Mutating a minibinder against an ArsR-type helix-turn-helix protein

Our target is an HTH arsR-type domain-containing protein from Bacteroidota: MVHTASFNNSIGFDEDLKIASSILRALAHPLRFKILNFINENDSVNVYSIYSVLNLDQSITSQQLRILREAGVVYTKRKGKEIFYSLQISQLKKIAEILSYFEKT

We start from this 89-residue minibinder: SIKDNLLFKIRFLAYSLAFDLFKLKFEGKSKDDEAKEFASSYSLDEVIESFKEMIEEFEAKYGKNMNEEMKKNYESMKRMLEELEKMKQ

Predicted starting complex, target first:
């Protein structure tokens, strides 16, 4: 399979494309990136700060954060009664590597 | 700043891949089930608006302070938006 050398790992490529598609579903959304940028600018934030500053509905904000957490791009820590969200830098670096692979091919 | 560059890189790469998938779908060349499913999840109008918002936010945040890589990626985003708008016509 010489002409498919860059994709000679067909099982690996299909798995990577499924991962990239899942990442795109989580990240290629204006509202979710707006939330990610806000978390990035503040390092660690609670849900109240996100929806109050961004003028979002609390229920919608929680739903978007759940999607981001399930994609592994944010993580949570409980501090007292509140849950704080931070960027998962290791996963974001992995995502960037995966997406860069597809851009070059 | 490192985190800022990483998020910008991810956003640019994600929307570049979205552009590629929509272009393949529009040209009838998409063969991958995951690519077809992604393209079916979003309308062309939604992708165009996402590109416009991404470009506007980038300009607002970095307009005076673009390095060469940022400038290159910014110009790519604008070219991709033009291509997407042509597909709408």
């Amino acid at each position: 399979m010489v002409h498919t050398a860059s994709f000679n790992n067909s099982i690996g490529f299909d798995e990577d494309l499924k991962i990239a598609s899942s990442i795109l579903r989580a990240l290629a959304h204006p509202l979710r990136f707006k939330i990610l940028n806000f978390i990035n600018e503040n390092d660690s934030v609670n849900v109240y700060s996100i929806y109050s500053v961004l003028n979002l509905d609390q229920s919608i904000t929680s739903q978007q954060l759940r999607i981001l957490r399930e994609a592994g791009v944010v993580y949570t820590k409980r501090k007292g009664k509140e849950i704080f969200y931070s960027l998962q830098i290791s996963q974001l670096k992995k995502i960037a590597e995966i997406l860069s692979y597809f851009e070059k091919t | 700043s490192i985190k800022d560059n990483l998020l910008f890189k991810i956003r640019f790469l994600a929307y570049s891949l979205a552009f590629d998938l929509f272009k393949l779908k529009f040209e009838g060349k998409s063969k991958d089930d995951e690519a077809k499913e992604f393209a079916s999840s979003y309308s062309l109008d939604e992708v165009i608006e996402s590109f416009k918002e991404m470009i506007e936010e980038f300009e607002a945040k970095y307009g005076k302070n673009m390095n060469e890589e940022m400038k290159k990626n910014y110009e790519s985003m604008k070219r991709m938006l033009e291509e997407l708008e042509k597909m709408k016509q």

Every structure here, and every gain, loss or tie, is a computed estimate rather than a measurement.

Consider first the binder mutations L7K and F12V, which together are predicted to worsen binding. In the starting design, our reference for now, L7 on the first helix rests against target N40, L87 and L92, while binder F12 only grazes target E103. The variant has no reliable pose, so we cannot read its new contacts. A charged lysine among the target's leucines is a plausible culprit, though we cannot separate the two mutations.

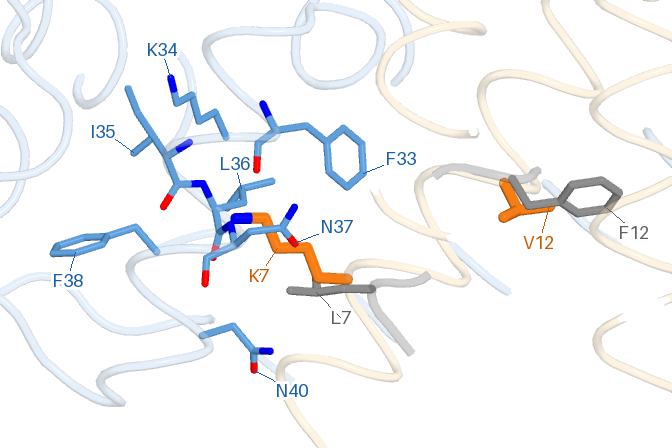
L7K and F12V are laid onto the reference pose near target F33, L36, N37 and N40, with old side chains gray, new ones orange and target residues blue. Dashes in these pictures mark polar contacts in a single prediction; the description keeps to bonds found in a majority of the models.

Modeling suggests that with I10L the binder keeps about the same affinity. I10, on the first helix, lies against target L92 and A96, and leucine keeps both while reaching target L27. The pose shifts, bringing binder A14 and Y42 onto target A28 but taking binder L7 off target L92. The gains and losses seem to cancel, and we keep the reference.

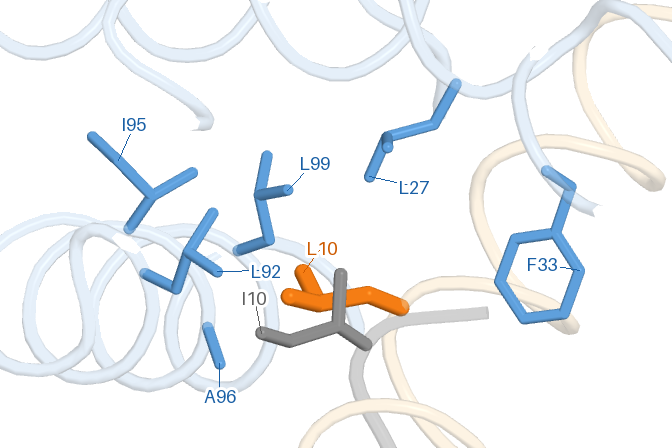
I10L is shown among target L27, F33, L92, I95, A96 and L99.

The binder with L6Y and F38I is a weaker predicted hit than the reference. L6, on the first helix, normally meets target L92 and K93, and F38, on the binder's second helix, covers target L24. The variant cannot be placed with confidence. Tyrosine may be too bulky at one site, or isoleucine may fall short of the ring it replaces at the other.

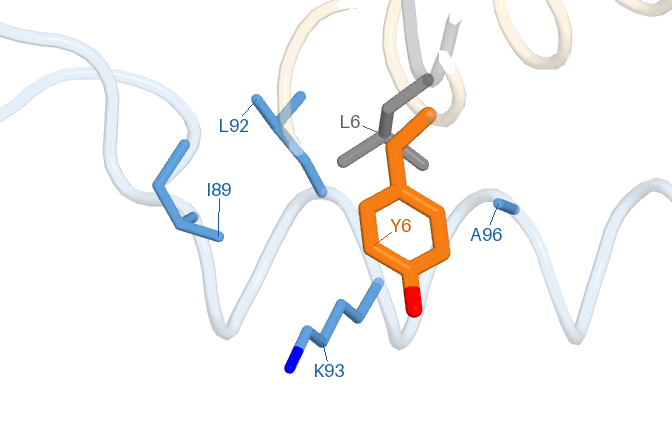
L6Y is shown beside target I89, L92, K93 and A96.

With L6I and F12S in place, the target is expected to be engaged less well than by the reference. Again we get no dependable pose. Isoleucine branches closer to the backbone than leucine and may fit target L92 and K93 poorly. But binder F12 also loses its ring, which could matter despite its faint contact with the target.

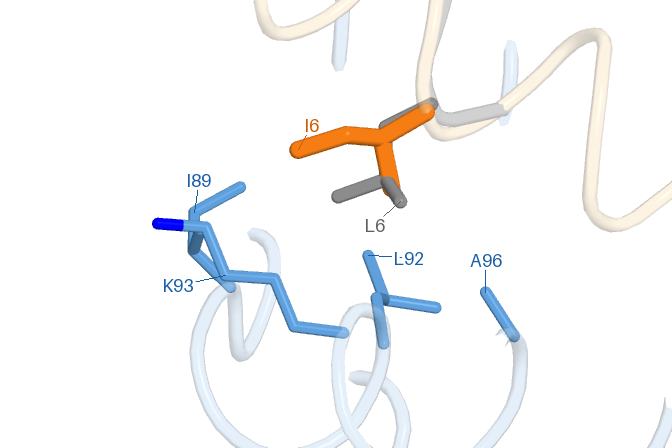
L6I is shown with target I89, L92, K93 and A96.

Now consider E37L with E53D, a pair that leaves predicted binding about where it is. E37, on the binder's second helix, forms a salt bridge with target R25, which the leucine hardly reaches. On the third helix, E53 brushes target P30, and the shorter aspartate makes no lasting contact. That salt bridge appears dispensable, but we gain nothing and keep neither mutation.

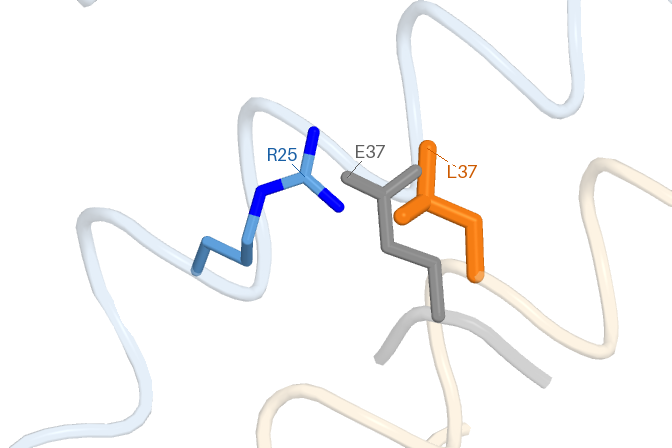
E37L is shown next to target R25.

On making L6F and I10M, modeling suggests, the binder loses affinity. In the reference these first-helix residues share target L92, with L6 also on target K93 and I10 on target A96. No trustworthy pose emerges for the variant. Perhaps a ring and a longer, more flexible chain fit this patch badly, though either alone could be responsible.

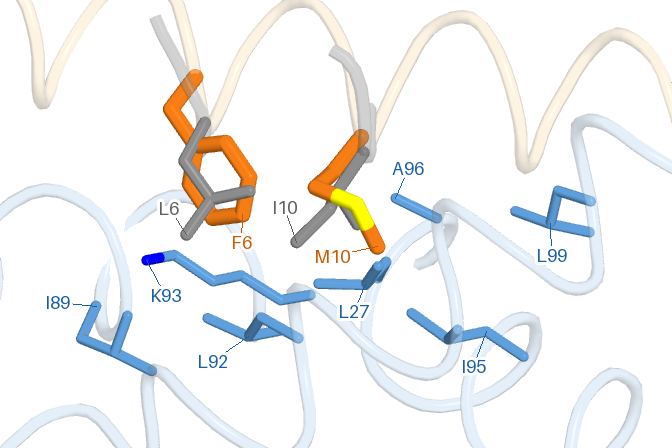
I10M and L6F are shown near target L27, L92, K93, A96 and L99.

The binder with V47M and S50A is a stronger predicted hit than the reference. Both sit on its third helix. Position 47 has no steady contact with the target before or after, and alanine gives up the serine's contact with target P30. Elsewhere, binder L7 gains target F33, and binder Y42 forms a hydrogen bond to the backbone of target A28. The mutated residues' own contacts do not explain the gain, which may come from how the binder's helices settle together. We carry both forward as the new reference.

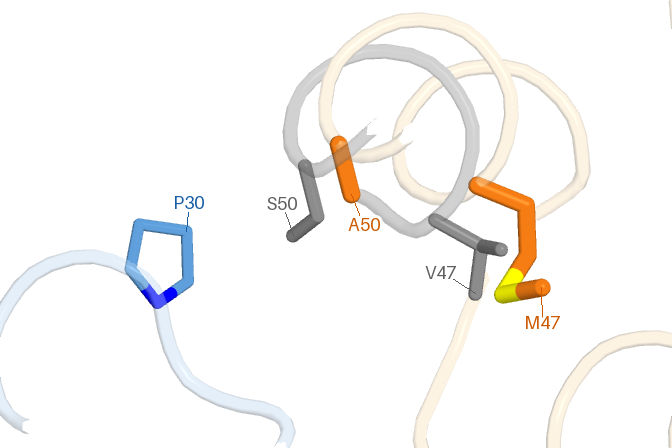
S50A and V47M are shown with target P30.

With K71R in place, the modelled binder engages the target about as well as the reference does. This position on the fourth helix makes no persistent target contact as lysine or as arginine, and the charge is conserved, so a tie is unsurprising. We keep the lysine.

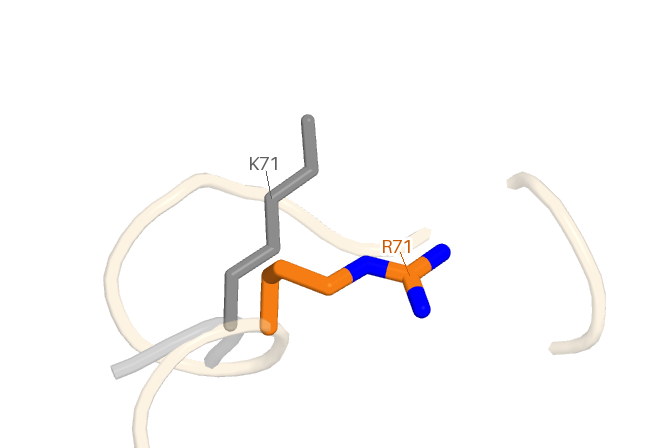
K71R is shown with no target residue close enough to draw.

Take A14D, which is predicted to worsen binding. A14, on the binder's first helix, lightly touches target L24 and L99, and with aspartate there is no convincing pose. The likely reason is the cost of stripping water from a carboxylate and setting it among leucines.

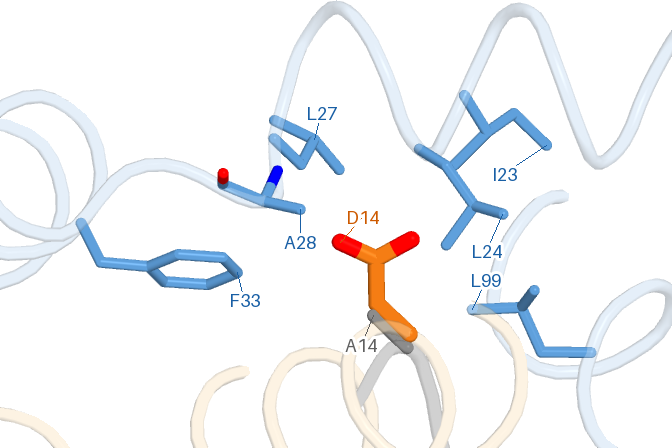
A14D is shown among target I23, L24, L27, A28, F33 and L99.

Modeling suggests that with A14V the binder gains affinity. Where alanine only skims the surface, valine nestles against target L24, L27, A28 and L99, and binder Y15 gains a hydrogen bond to the backbone of target H29. Put this beside the aspartate result and we can infer a hydrophobic hollow with room for more carbon but little tolerance for charge. A14V joins the reference.

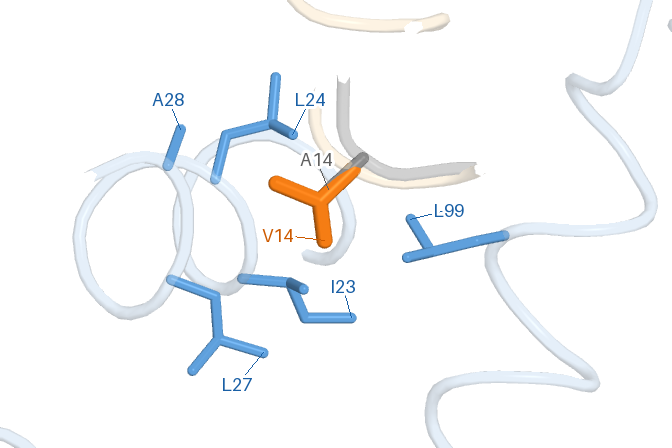
A14V is shown among target I23, L24, L27, A28 and L99.

The binder with L17M is predicted to be a comparable hit to the reference. At this first-helix position, methionine meets target L24 and F102 just as leucine does. Among the changes elsewhere, binder K3 gains target N40 and binder V14 loses target L99. Either hydrophobic chain seems to serve, and we stay with leucine.

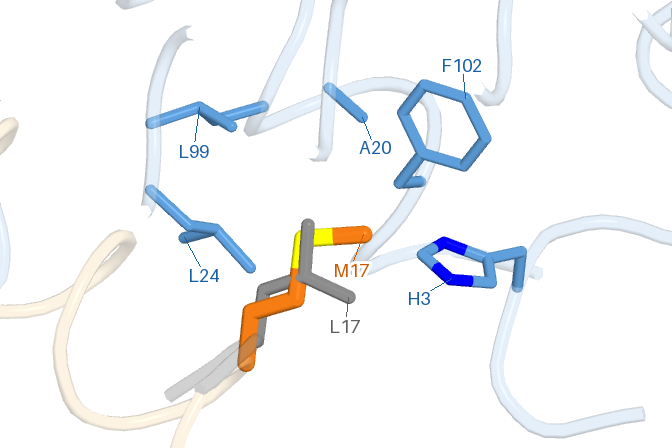
Binder L17M is shown near target H3, A20, L24, L99 and F102.

With K3T, R11E and E34D in place, the target is predicted to be engaged better than by the reference. On the binder's first helix, K3 has a salt bridge to target D43 and leans on target I89, whereas T3 hydrogen-bonds to target N40. Position 11 stays on target F33 despite its reversed charge. On the second helix, D34 keeps target K18 but loses the glutamate's salt bridge to target R25, and binder E37 loses its bridge to that arginine too.

Meanwhile, binder V14 and Y15 gain target F33, and binder F38 gains target R25. Closer packing and the new hydrogen bond may outweigh the lost ion pairs, but we cannot credit any single mutation. All three go into the reference.

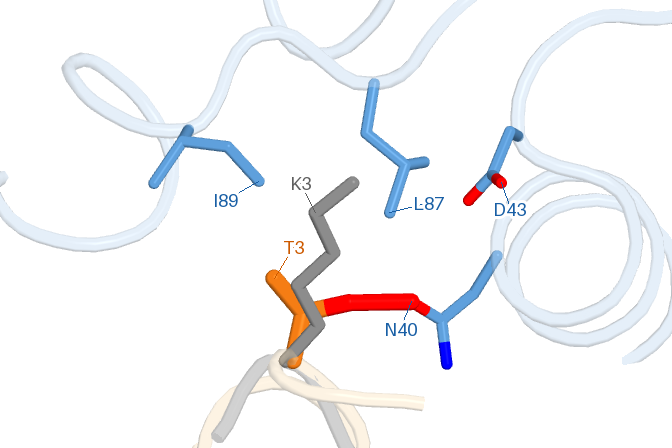
K3T is shown with target N40, D43, L87 and I89.

Consider the binder mutation F38L, which lowers computed affinity. The phenylalanine reaches from the second helix across target L24, R25 and A28. Leucine holds the first two but misses A28, and binder L13 also slips off target A96. Since this mutation comes alone, we can reasonably infer that the ring's breadth is useful here.

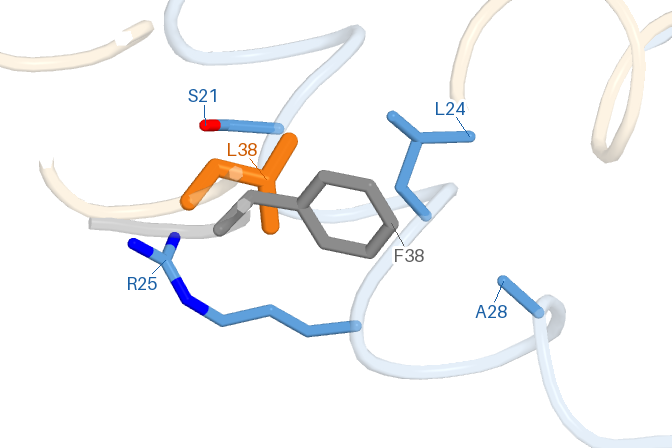
Binder F38L is shown against target S21, L24, R25 and A28.

Modeling suggests that with L6A and L21K the binder loses a great deal of affinity. Both lie on the first helix, where L6 sits against target L92 and K93, and L21 just reaches target S21 and L24. The variant finds no credible pose. Alanine would remove hydrophobic surface, and lysine would bring charge near a target leucine, so either or both may be at fault.

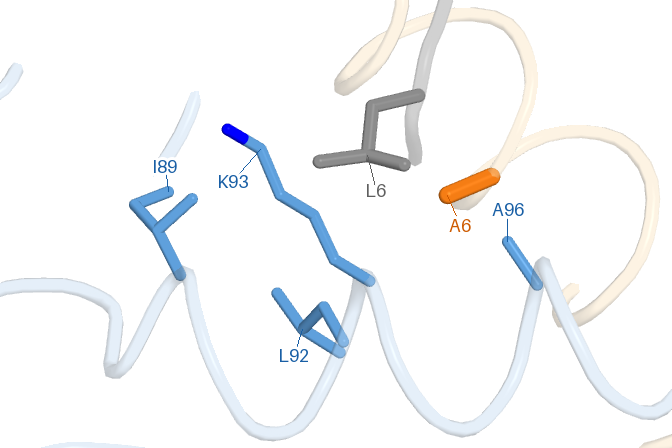
L6A is shown beside target I89, L92, K93 and A96.

The binder with A18K is a far weaker predicted hit than the reference. A18, on the first helix, scarcely meets target L24. Lysine lies against target A28 and even hydrogen-bonds to its backbone, but binder L13 loses target A96 and binder L17 loses target F102. Making room for a long, charged chain probably disturbs the helix's hydrophobic packing. Notice that a new hydrogen bond need not mean a better design.

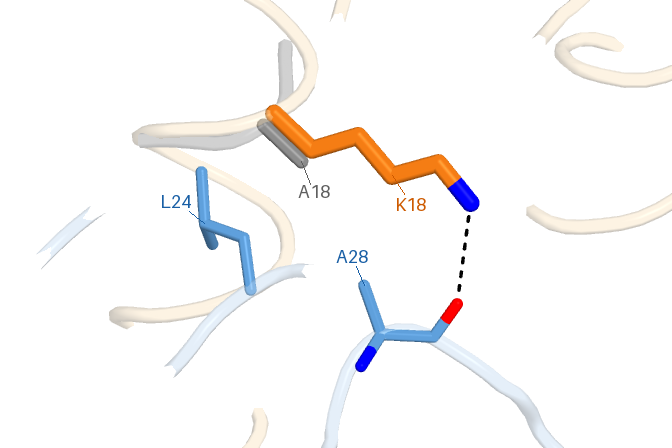
A18K is shown with target L24 and A28.

With D32N in place, the modelled binder engages the target better than the reference does. D32, in the loop after the binder's first helix, touches target L17 but sits close to another negative charge, target D14. Asparagine keeps the leucine contact and hydrogen-bonds to that aspartate, while the backbone of binder A35 gains a hydrogen bond to target S21. An amide of nearly the same shape seems to turn repulsion into attraction. This variant becomes the reference.

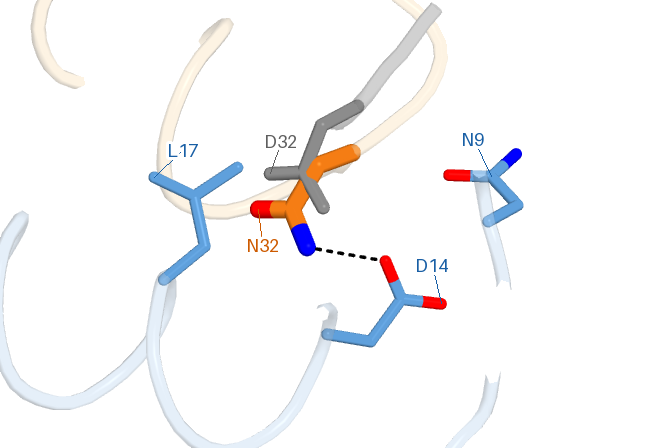
D32N is shown near target N9, D14 and L17.

Now take I10L, F38Y and M54S, which together are predicted to weaken binding sharply. Binder L10 keeps target F33 and A96 but trades target L92 for I95. Binder Y38 keeps target L24 and A28 but loses R25, and position 54, on the third helix, has no stable target contact either way. The hydrogen bonds from binder T3, N32 and A35 disappear, and a new one from binder S16 to target E103 apparently cannot compensate. This variant alone does not tell us which mutation is responsible, and we keep none.

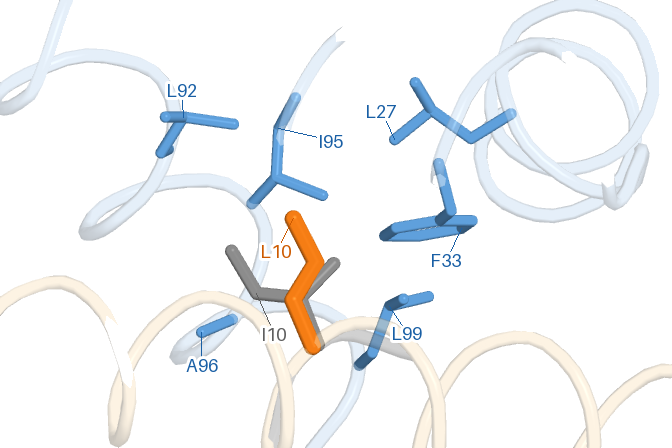
I10L is shown with target L27, F33, L92, I95, A96 and L99.

With just I10L and F38Y, modeling again suggests a large loss of affinity, so M54S is not needed for the damage. Binder L10 keeps the isoleucine's partners and adds target I95, while binder Y38 again loses target R25. Despite some new packing elsewhere, binder V14 leaves target L24, binder L17 leaves target F102, and binder T3 loses its hydrogen bond. Because I10L alone is a tie, suspicion falls on the tyrosine's hydroxyl. That tie comes from the starting design, however, so leucine could contribute here. The reference stands.

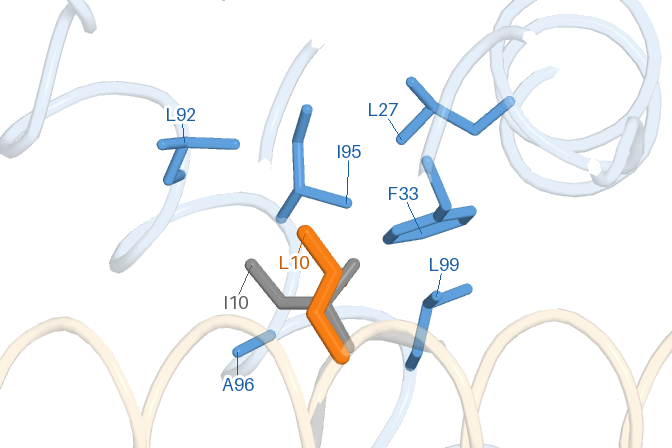
I10L is shown in this variant among target L27, F33, L92, I95, A96 and L99.

Our best design therefore carries K3T, R11E, A14V, D32N, E34D, V47M and S50A. It has a confidently modelled interface and is predicted to bind far better than the starting design.

Here is its sequence: SITDNLLFKIEFLVYSLAFDLFKLKFEGKSKNDDAKEFASSYSLDEMIEAFKEMIEEFEAKYGKNMNEEMKKNYESMKRMLEELEKMKQ

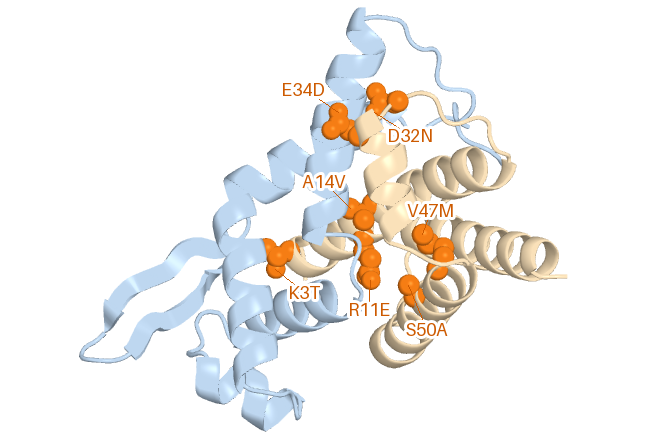
The final complex is shown with the target pale blue, the binder pale orange and the side chains that differ from the start as orange spheres.

So what does this target want from a binder? The predictions favor a hydrophobic face along the first helix. Binder L6, L7 and I10 gather around target L92, binder L13 covers target A96 and L99, and leucine or methionine at binder position 17 meets target L24 and F102. Valine is favored at position 14, against target L24, L27 and A28, and phenylalanine at position 38, across target L24, R25 and A28.

Around that core, the predictions favor well-placed hydrogen bonds. Binder T3 and D4 reach target N40, binder Y15 and Y42 reach the target backbone at H29 and A28, and a neutral amide at position 32 pairs with target D14. Salt bridges to target R25 look optional. The mutations at binder positions 3, 11 and 34, like those at 47 and 50, are supported only as groups.

The predictions disfavor aspartate at binder position 14, lysine at 18, an acid facing target D14, and leucine or probably tyrosine at 38. Every variant that replaces binder L6 or L7 also fares worse, though always alongside another mutation, so the cautious choice is to keep both leucines.